# Editing a nanobody against a plant beta-galactosidase

The target is beta-galactosidase from flowering plants (Mesangiospermae), possibly a single domain of it.

Target sequence: MNTVAPELHLQCDEGHVISKITFASYGTPSGCCQNFSVGNCHASTTLDLVTEACVGKTKCSISVTNDVFGDPCRKVVKDLAVEAECSPPLATKEPLGDM

Starting nanobody, numbered sequentially rather than by an antibody scheme: QVQLQESGGGSVQPGGSLTLSCAASGYTAIIFLMGWFRQAPGKENEGVAAIATFNGETTYADSVKGRFTISRDNAKDTVYLRMNSLKPEDTAIYYCASARSVYFDPSEFDYWGQGTQVTVSS

Folding the sequences together gives this model.
């Protein structure tokens, strides 16, 4: 049984794309801003699924649901944490700016 | 979970041409950049050319612009490097690589082939 699911939204400025997913965990992630960590509950496919959905796009949306990520742990409220970088395509590596 | 297989290396005289190919298999939906790097004996690994899978944009090292062309066959998840006007300084092991990001730096490439030797002898 699914409840109404929240969505995660990522967006870059015009002329930039989501260039890399630097952290992604569906389950019980903790922390924030360059200090995220996987908790006791983590869907192992999260990084690949978010990467497939978002990299190369200026913006993307992902439903935060078991239907997308599978159920990594029963009877636990799950959340999705994602950290991403934006850049012009084919750029050399640069620090994350404000997004 | 991505595998890369290079082919097409060999020996050629200066001014000659070679075409390298790289076939990707496995979970190719997460490949957003494919490219070629090379390493000559005693030198650091350097980027040669790359192509973005999501929009087809290409980039080249200054040392190969006008001589090398990268292209991609989406139906086969294969990239090609057409190398023309080869010089002895192009002698190196050439590596195919792919990335889950769109940055053209060696540290950003997640999957690497085993390499193919290109030798340009005078």
């Amino acid at each position: 049984m699914n409840t109404v699911a929240p969505e995660l939204h990522l967006q870059c400025d015009e002329g930039h794309v989501i260039s890399k997913i630097t952290f992604a965990s569906y389950g019980t992630p903790s922390g924030c801003c360059q200090n995220f960590s996987v908790g006791n509950c983590h869907a192992s496919t999260t990084l690949d699924l978010v990467t497939e959905a978002c990299v190369g796009k200026t913006k993307c949306s992902i439903s935060v649901t078991n239907d997308v990520f599978g159920d990594p742990c029963r009877k636990v409220v799950k959340d999705l944490a994602v950290e991403a970088e934006c850049s012009p395509p084919l750029a050399t590596k640069e620090p994350l700016g404000d997004m | 979970q991505v595998q890369l297989q290079e082919s097409g290396g060999g020996s050629v005289q200066p001014g000659g041409s070679l075409t390298l190919s790289c076939a990707a298999s496995g979970y190719t939906a997460i490949i957003f950049l494919m490219g070629w790097f090379r390493q000559a004996p005693g030198k650091e690994n350097e980027g040669v050319a790359a192509i973005a899978t999501f929009n087809g944009e290409t980039t080249y090292a200054d040392s190969v612009k006008g001589r090398f062309t990268i292209s991609r066959d989406n139906a086969k998840d294969t990239v090609y490097l057409r190398m023309n006007s080869l010089k002895p300084e192009d002698t190196a092991i050439y590596y195919c690589a792919s990335a889950r990001s769109v940055y053209f730096d060696p540290s950003e490439f997640d999957y690497w082939g085993q390499g193919t030797q290109v030798t340009v002898s005078s």

All structures and binding effects here are computed estimates, and none has been tested in the laboratory.

## The binder's CDR3 and CDR2 loops

Is the starting binder improved by E to R at position 108? It appears not; predicted binding worsens. The edit reverses a charge in CDR3, but neither version can be placed reliably on the target, so contacts cannot explain the result.

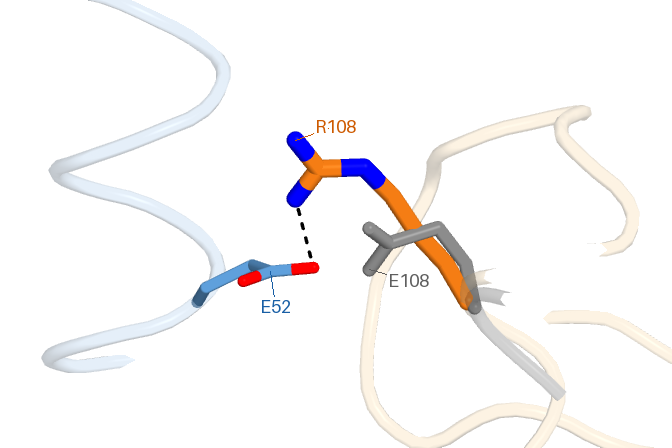
E to R at position 108 near target E52, with the old binder laid onto the new pose, the old side chain gray, the new one orange and the target blue. Throughout, dashed lines are the polar contacts of just the one model drawn; a bond that most other predictions lack is treated as absent in the text.

Does the variant with E to P at position 57 show enhanced affinity over the running best? No, predicted affinity is diminished. Proline may restrict the CDR2 backbone, though that is a guess without a dependable pose for either design. The starting design remains the running best.

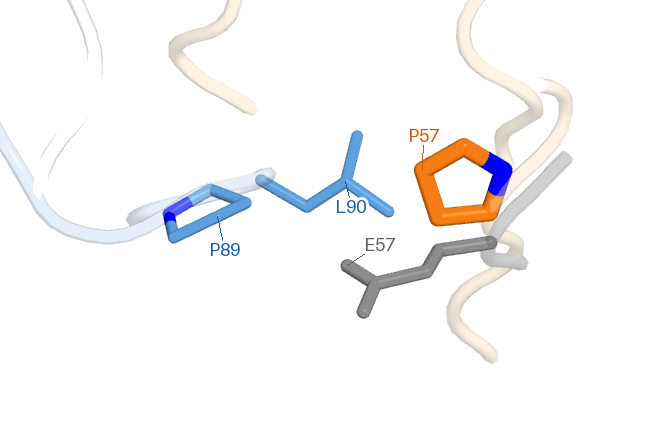
E to P at position 57, with target P89 and L90.

Does the binder bind the target better with A to L at position 52? Yes, it is predicted to bind better. The binder now takes a well-defined pose, with its L52 in CDR2 resting against target L90. The longer side chain probably reaches a hydrophobic surface that alanine cannot. This edit is carried forward.

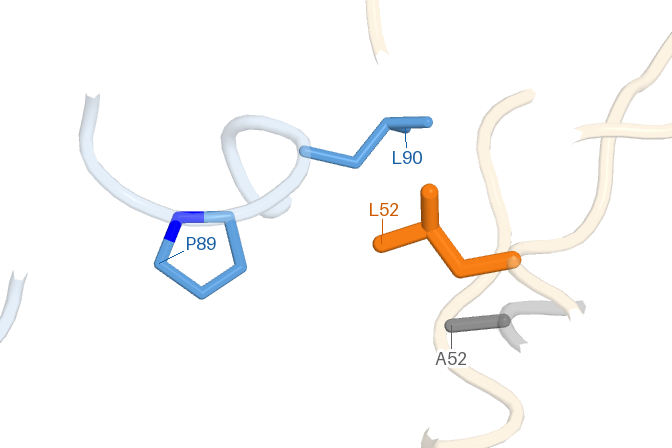
A to L at position 52, with target P89 and L90.

## CDR3 and the target strand at S19 and K20

Would you expect S to G at position 101 to loosen this binder's hold? Yes, the modeled hold loosens greatly. Binder S101 lies against target K20, whereas the glycine variant has no reliable placement. Removing the side chain probably sacrifices that contact and makes the loop more flexible.

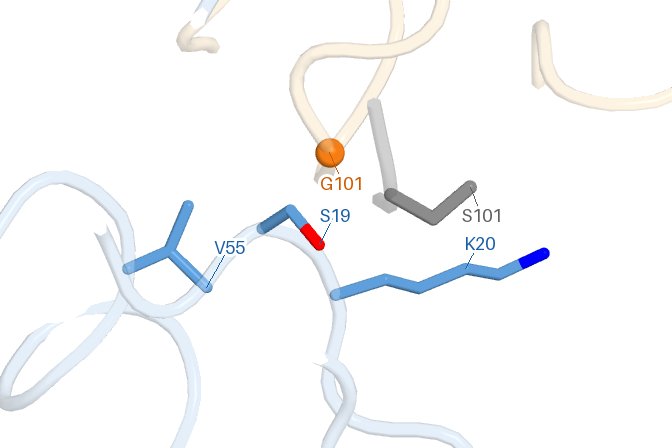
S to G at position 101, with target S19, K20 and V55.

Is the variant with S to E at position 101 going to bind worse? Yes, far worse, by prediction. Glutamate might seem a natural partner for target K20, which the serine touches, yet the pose becomes uncertain. The site may have little tolerance for a long, charged side chain.

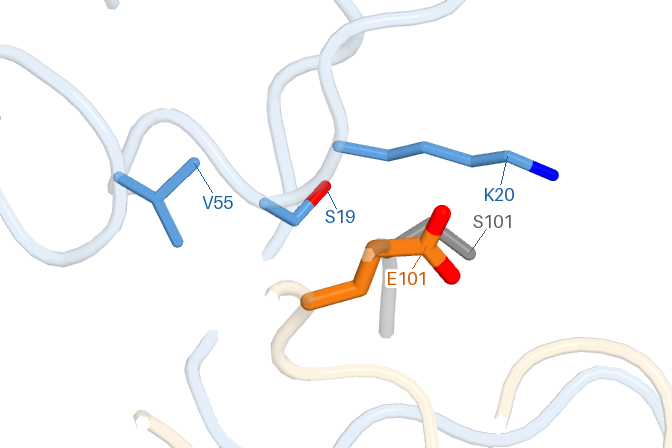
S to E at position 101, with target S19, K20 and V55.

Is this binder improved by E to Y at position 108? It appears not; computed binding worsens. In the running best, binder E108 touches target K20 and forms a salt bridge with it. Tyrosine cannot supply the negative charge, which may be why this variant finds no clear pose.

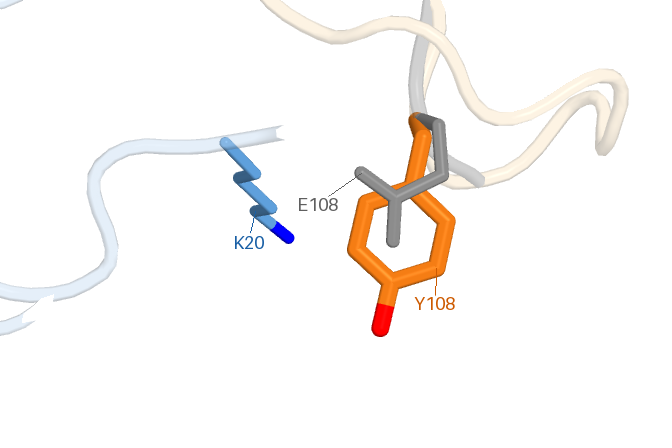
E to Y at position 108 near target K20, with the variant laid onto the earlier pose.

Does V to N at position 102 enhance affinity over the running best? No, predicted affinity is sharply diminished. Binder V102 sits against target S19, and their backbones share a hydrogen bond. With asparagine, the placement is unreliable. Valine is nonpolar and favors an extended backbone, which plausibly suits pairing with this target strand.

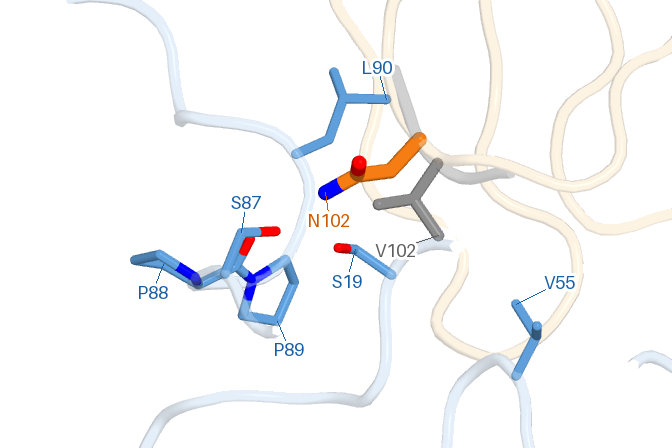
V to N at position 102, laid onto the earlier pose, with target residues including S19 and P89.

Does the binder bind better with Y to L at position 103? No, it is predicted to bind worse. Binder Y103 hydrogen bonds to target S19 and E85 while leaning on S19 and K20. The leucine variant lacks a trustworthy pose, perhaps because it offers neither the flat ring nor the hydroxyl.

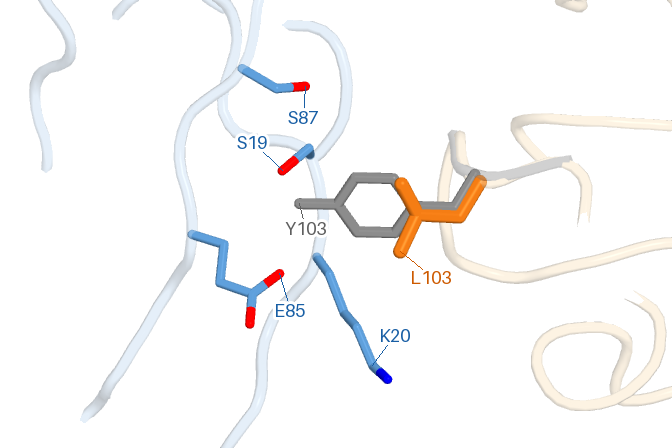
Y to L at position 103, laid onto the earlier pose, with target S19, K20, E85 and S87.

Would you expect Y to H at position 103 to loosen the hold? Yes, the predicted hold loosens greatly, and the pose is again uncertain. Histidine has a ring and can form hydrogen bonds, but it may be too short to reproduce tyrosine's links to target S19 and E85.

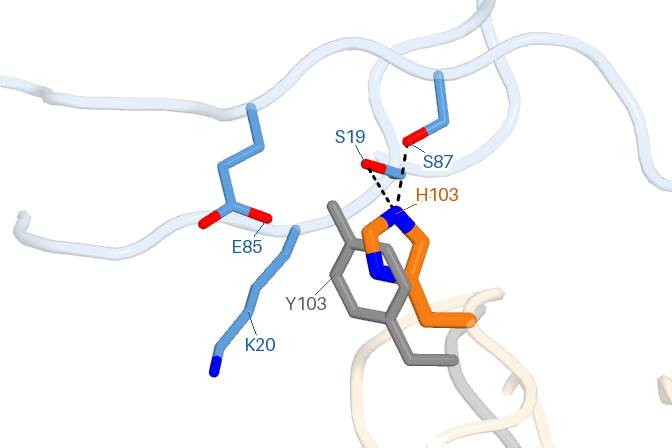
Y to H at position 103, with target S19, K20, E85 and S87.

## Around target L90, K20 and E52

Is the variant with E to Q at position 57 going to bind worse? No, it is expected to bind about equally. Binder E57 only grazes target P89 and L90, while glutamine settles against L90. Neither the closer contact nor the loss of charge seems to matter much, and the edit is not kept.

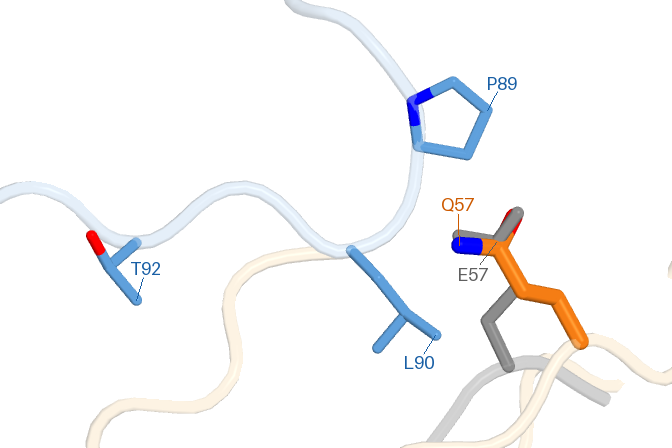
E to Q at position 57, with target P89, L90 and T92.

Is this binder improved by S to N at position 101? It appears so; predicted binding strengthens. Asparagine touches target K20, as serine does. Elsewhere, binder V102 gains a backbone hydrogen bond with target L90, while binder E108 loses its packing against K20. Given the glycine and glutamate results, a compact, neutral, polar side chain may seat this loop best. The edit joins L52 in the running best.

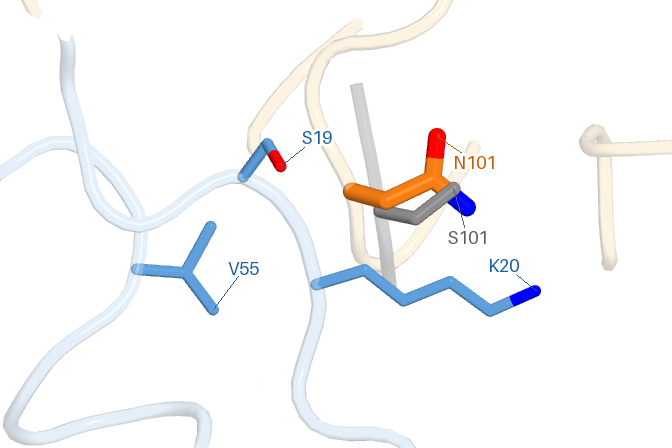
S to N at position 101, with target S19, K20 and V55.

Does the variant with A to S at position 29 show enhanced affinity? No, computed affinity is comparable. In CDR1, serine keeps alanine's contact with E52 on the target helix and adds a hydrogen bond to it. However, binder I30 loses contact with target D48 and T51, so the changes may cancel. Alanine stays.

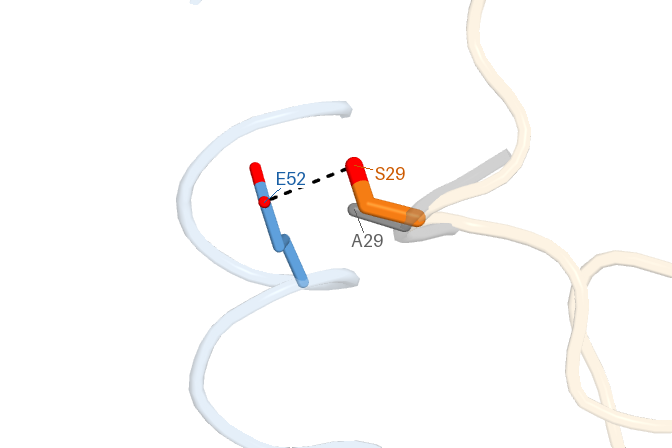
A to S at position 29, with target E52.

## The target's C-terminal loop, helix and strands

Does the binder bind better with D to Y at position 105? No, predicted binding is about the same. Binder D105 scarcely reaches target T92 and K93, and tyrosine lies against both. Meanwhile, binder V102 and F104 lose their backbone hydrogen bonds to target L90 and A91, respectively, and binder Y103 loses contact with target S87. These losses plausibly offset the gain, and the edit is set aside.

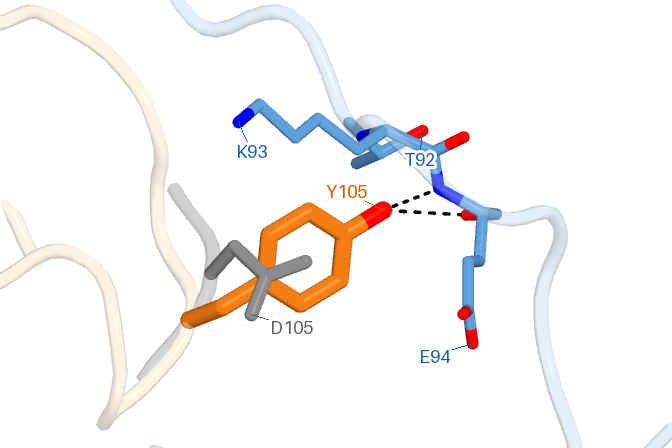
D to Y at position 105, with target T92, K93 and E94.

Would you expect V to D at position 102 to loosen the hold? Yes, the modeled hold becomes much looser. Binder V102 makes backbone hydrogen bonds with target S19 and L90 and nestles against S19 and P89. Aspartate leaves no convincing pose. Like asparagine, it is polar and less inclined to form strands, which probably suits this spot poorly.

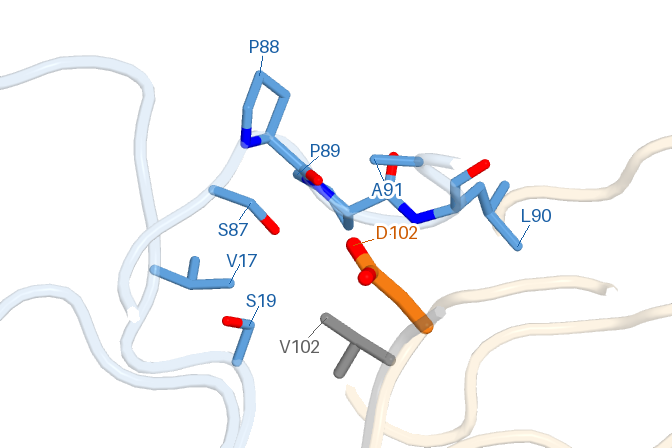
V to D at position 102, laid onto the earlier pose, with target residues including S19, P89 and L90.

Is the variant with F to I at position 32 going to bind worse? No, it is predicted to bind far better. In CDR1, F32 touches target T51, E52 and V55, whereas isoleucine touches only V55. Binder R100 gains packing against target L47 and T51, suggesting that the smaller side chain lets CDR3 settle onto the helix.

Other contacts disappear: binder I30 with target E52, binder Y103 with target S87, and the backbone hydrogen bond between binder V102 and target L90. Fit therefore seems to matter more than keeping every contact. This variant becomes the running best.

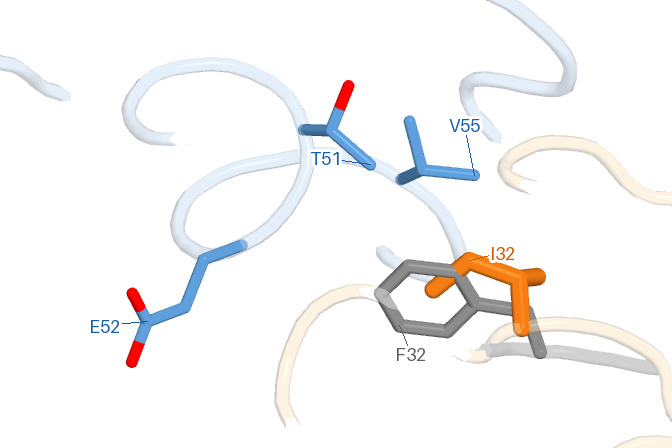
F to I at position 32, with target T51, E52 and V55.

Is this binder improved by Y to N at position 103? It appears not; predicted binding worsens greatly. Binder Y103 hydrogen bonds to target S19 and E85 and fits against S19, K20, A91 and K93. Asparagine merely brushes K20 and K93, and binder E108 loses its packing and salt bridge with K93. As with leucine and histidine, the replacement apparently cannot match tyrosine's combination of reach, ring and hydroxyl.

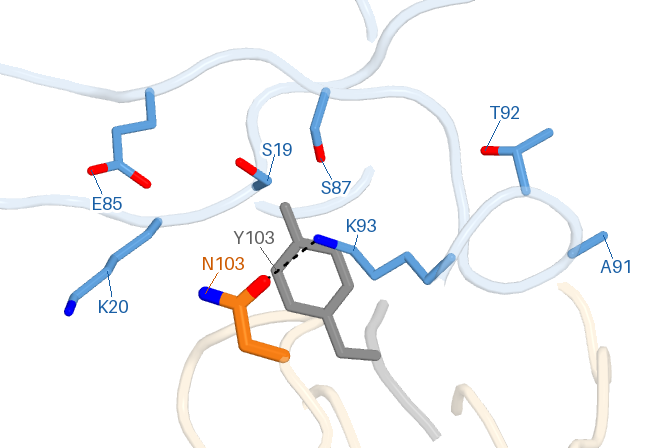
Y to N at position 103, with target residues including S19, K20, E85 and K93.

## The whole interface

The best design overall carries A to L at position 52, S to N at position 101 and F to I at position 32. It is predicted to bind far better than the starting design, with a confidently modeled interface.

Final sequence: QVQLQESGGGSVQPGGSLTLSCAASGYTAIIILMGWFRQAPGKENEGVAAILTFNGETTYADSVKGRFTISRDNAKDTVYLRMNSLKPEDTAIYYCASARNVYFDPSEFDYWGQGTQVTVSS

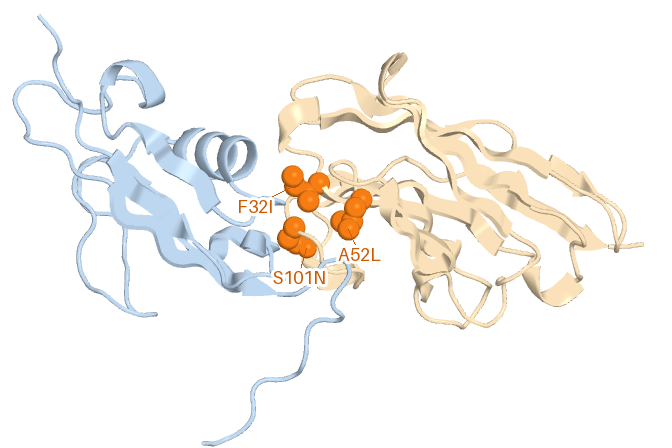
The final complex, with the target pale blue, the binder pale orange and the side chains that differ from the start as orange spheres.

What does this target want from a binder? The predictions favor a CDR3 anchored at target S19 and K20. That means a compact, neutral, polar residue at binder position 101, preferably asparagine, then valine at 102 for backbone pairing and tyrosine at 103 to link target S19 and E85. Glutamate at binder position 108 complements target K20 and K93.

Around that core, they favor aliphatic side chains: binder L52 against target P89 and L90, and binder I32 against target V55. In the final model, binder Y27, I30 and R100 engage the helix and binder F54 meets target V17 and G56, though no variant tests those positions.

The predictions argue against glycine or glutamate at binder position 101, asparagine or aspartate at 102, shorter replacements for tyrosine at 103, losing the acid at 108, a bulky phenylalanine at 32 and, less certainly, proline at 57. The extra contacts tried at positions 29, 57 and 105 bring no clear predicted gain.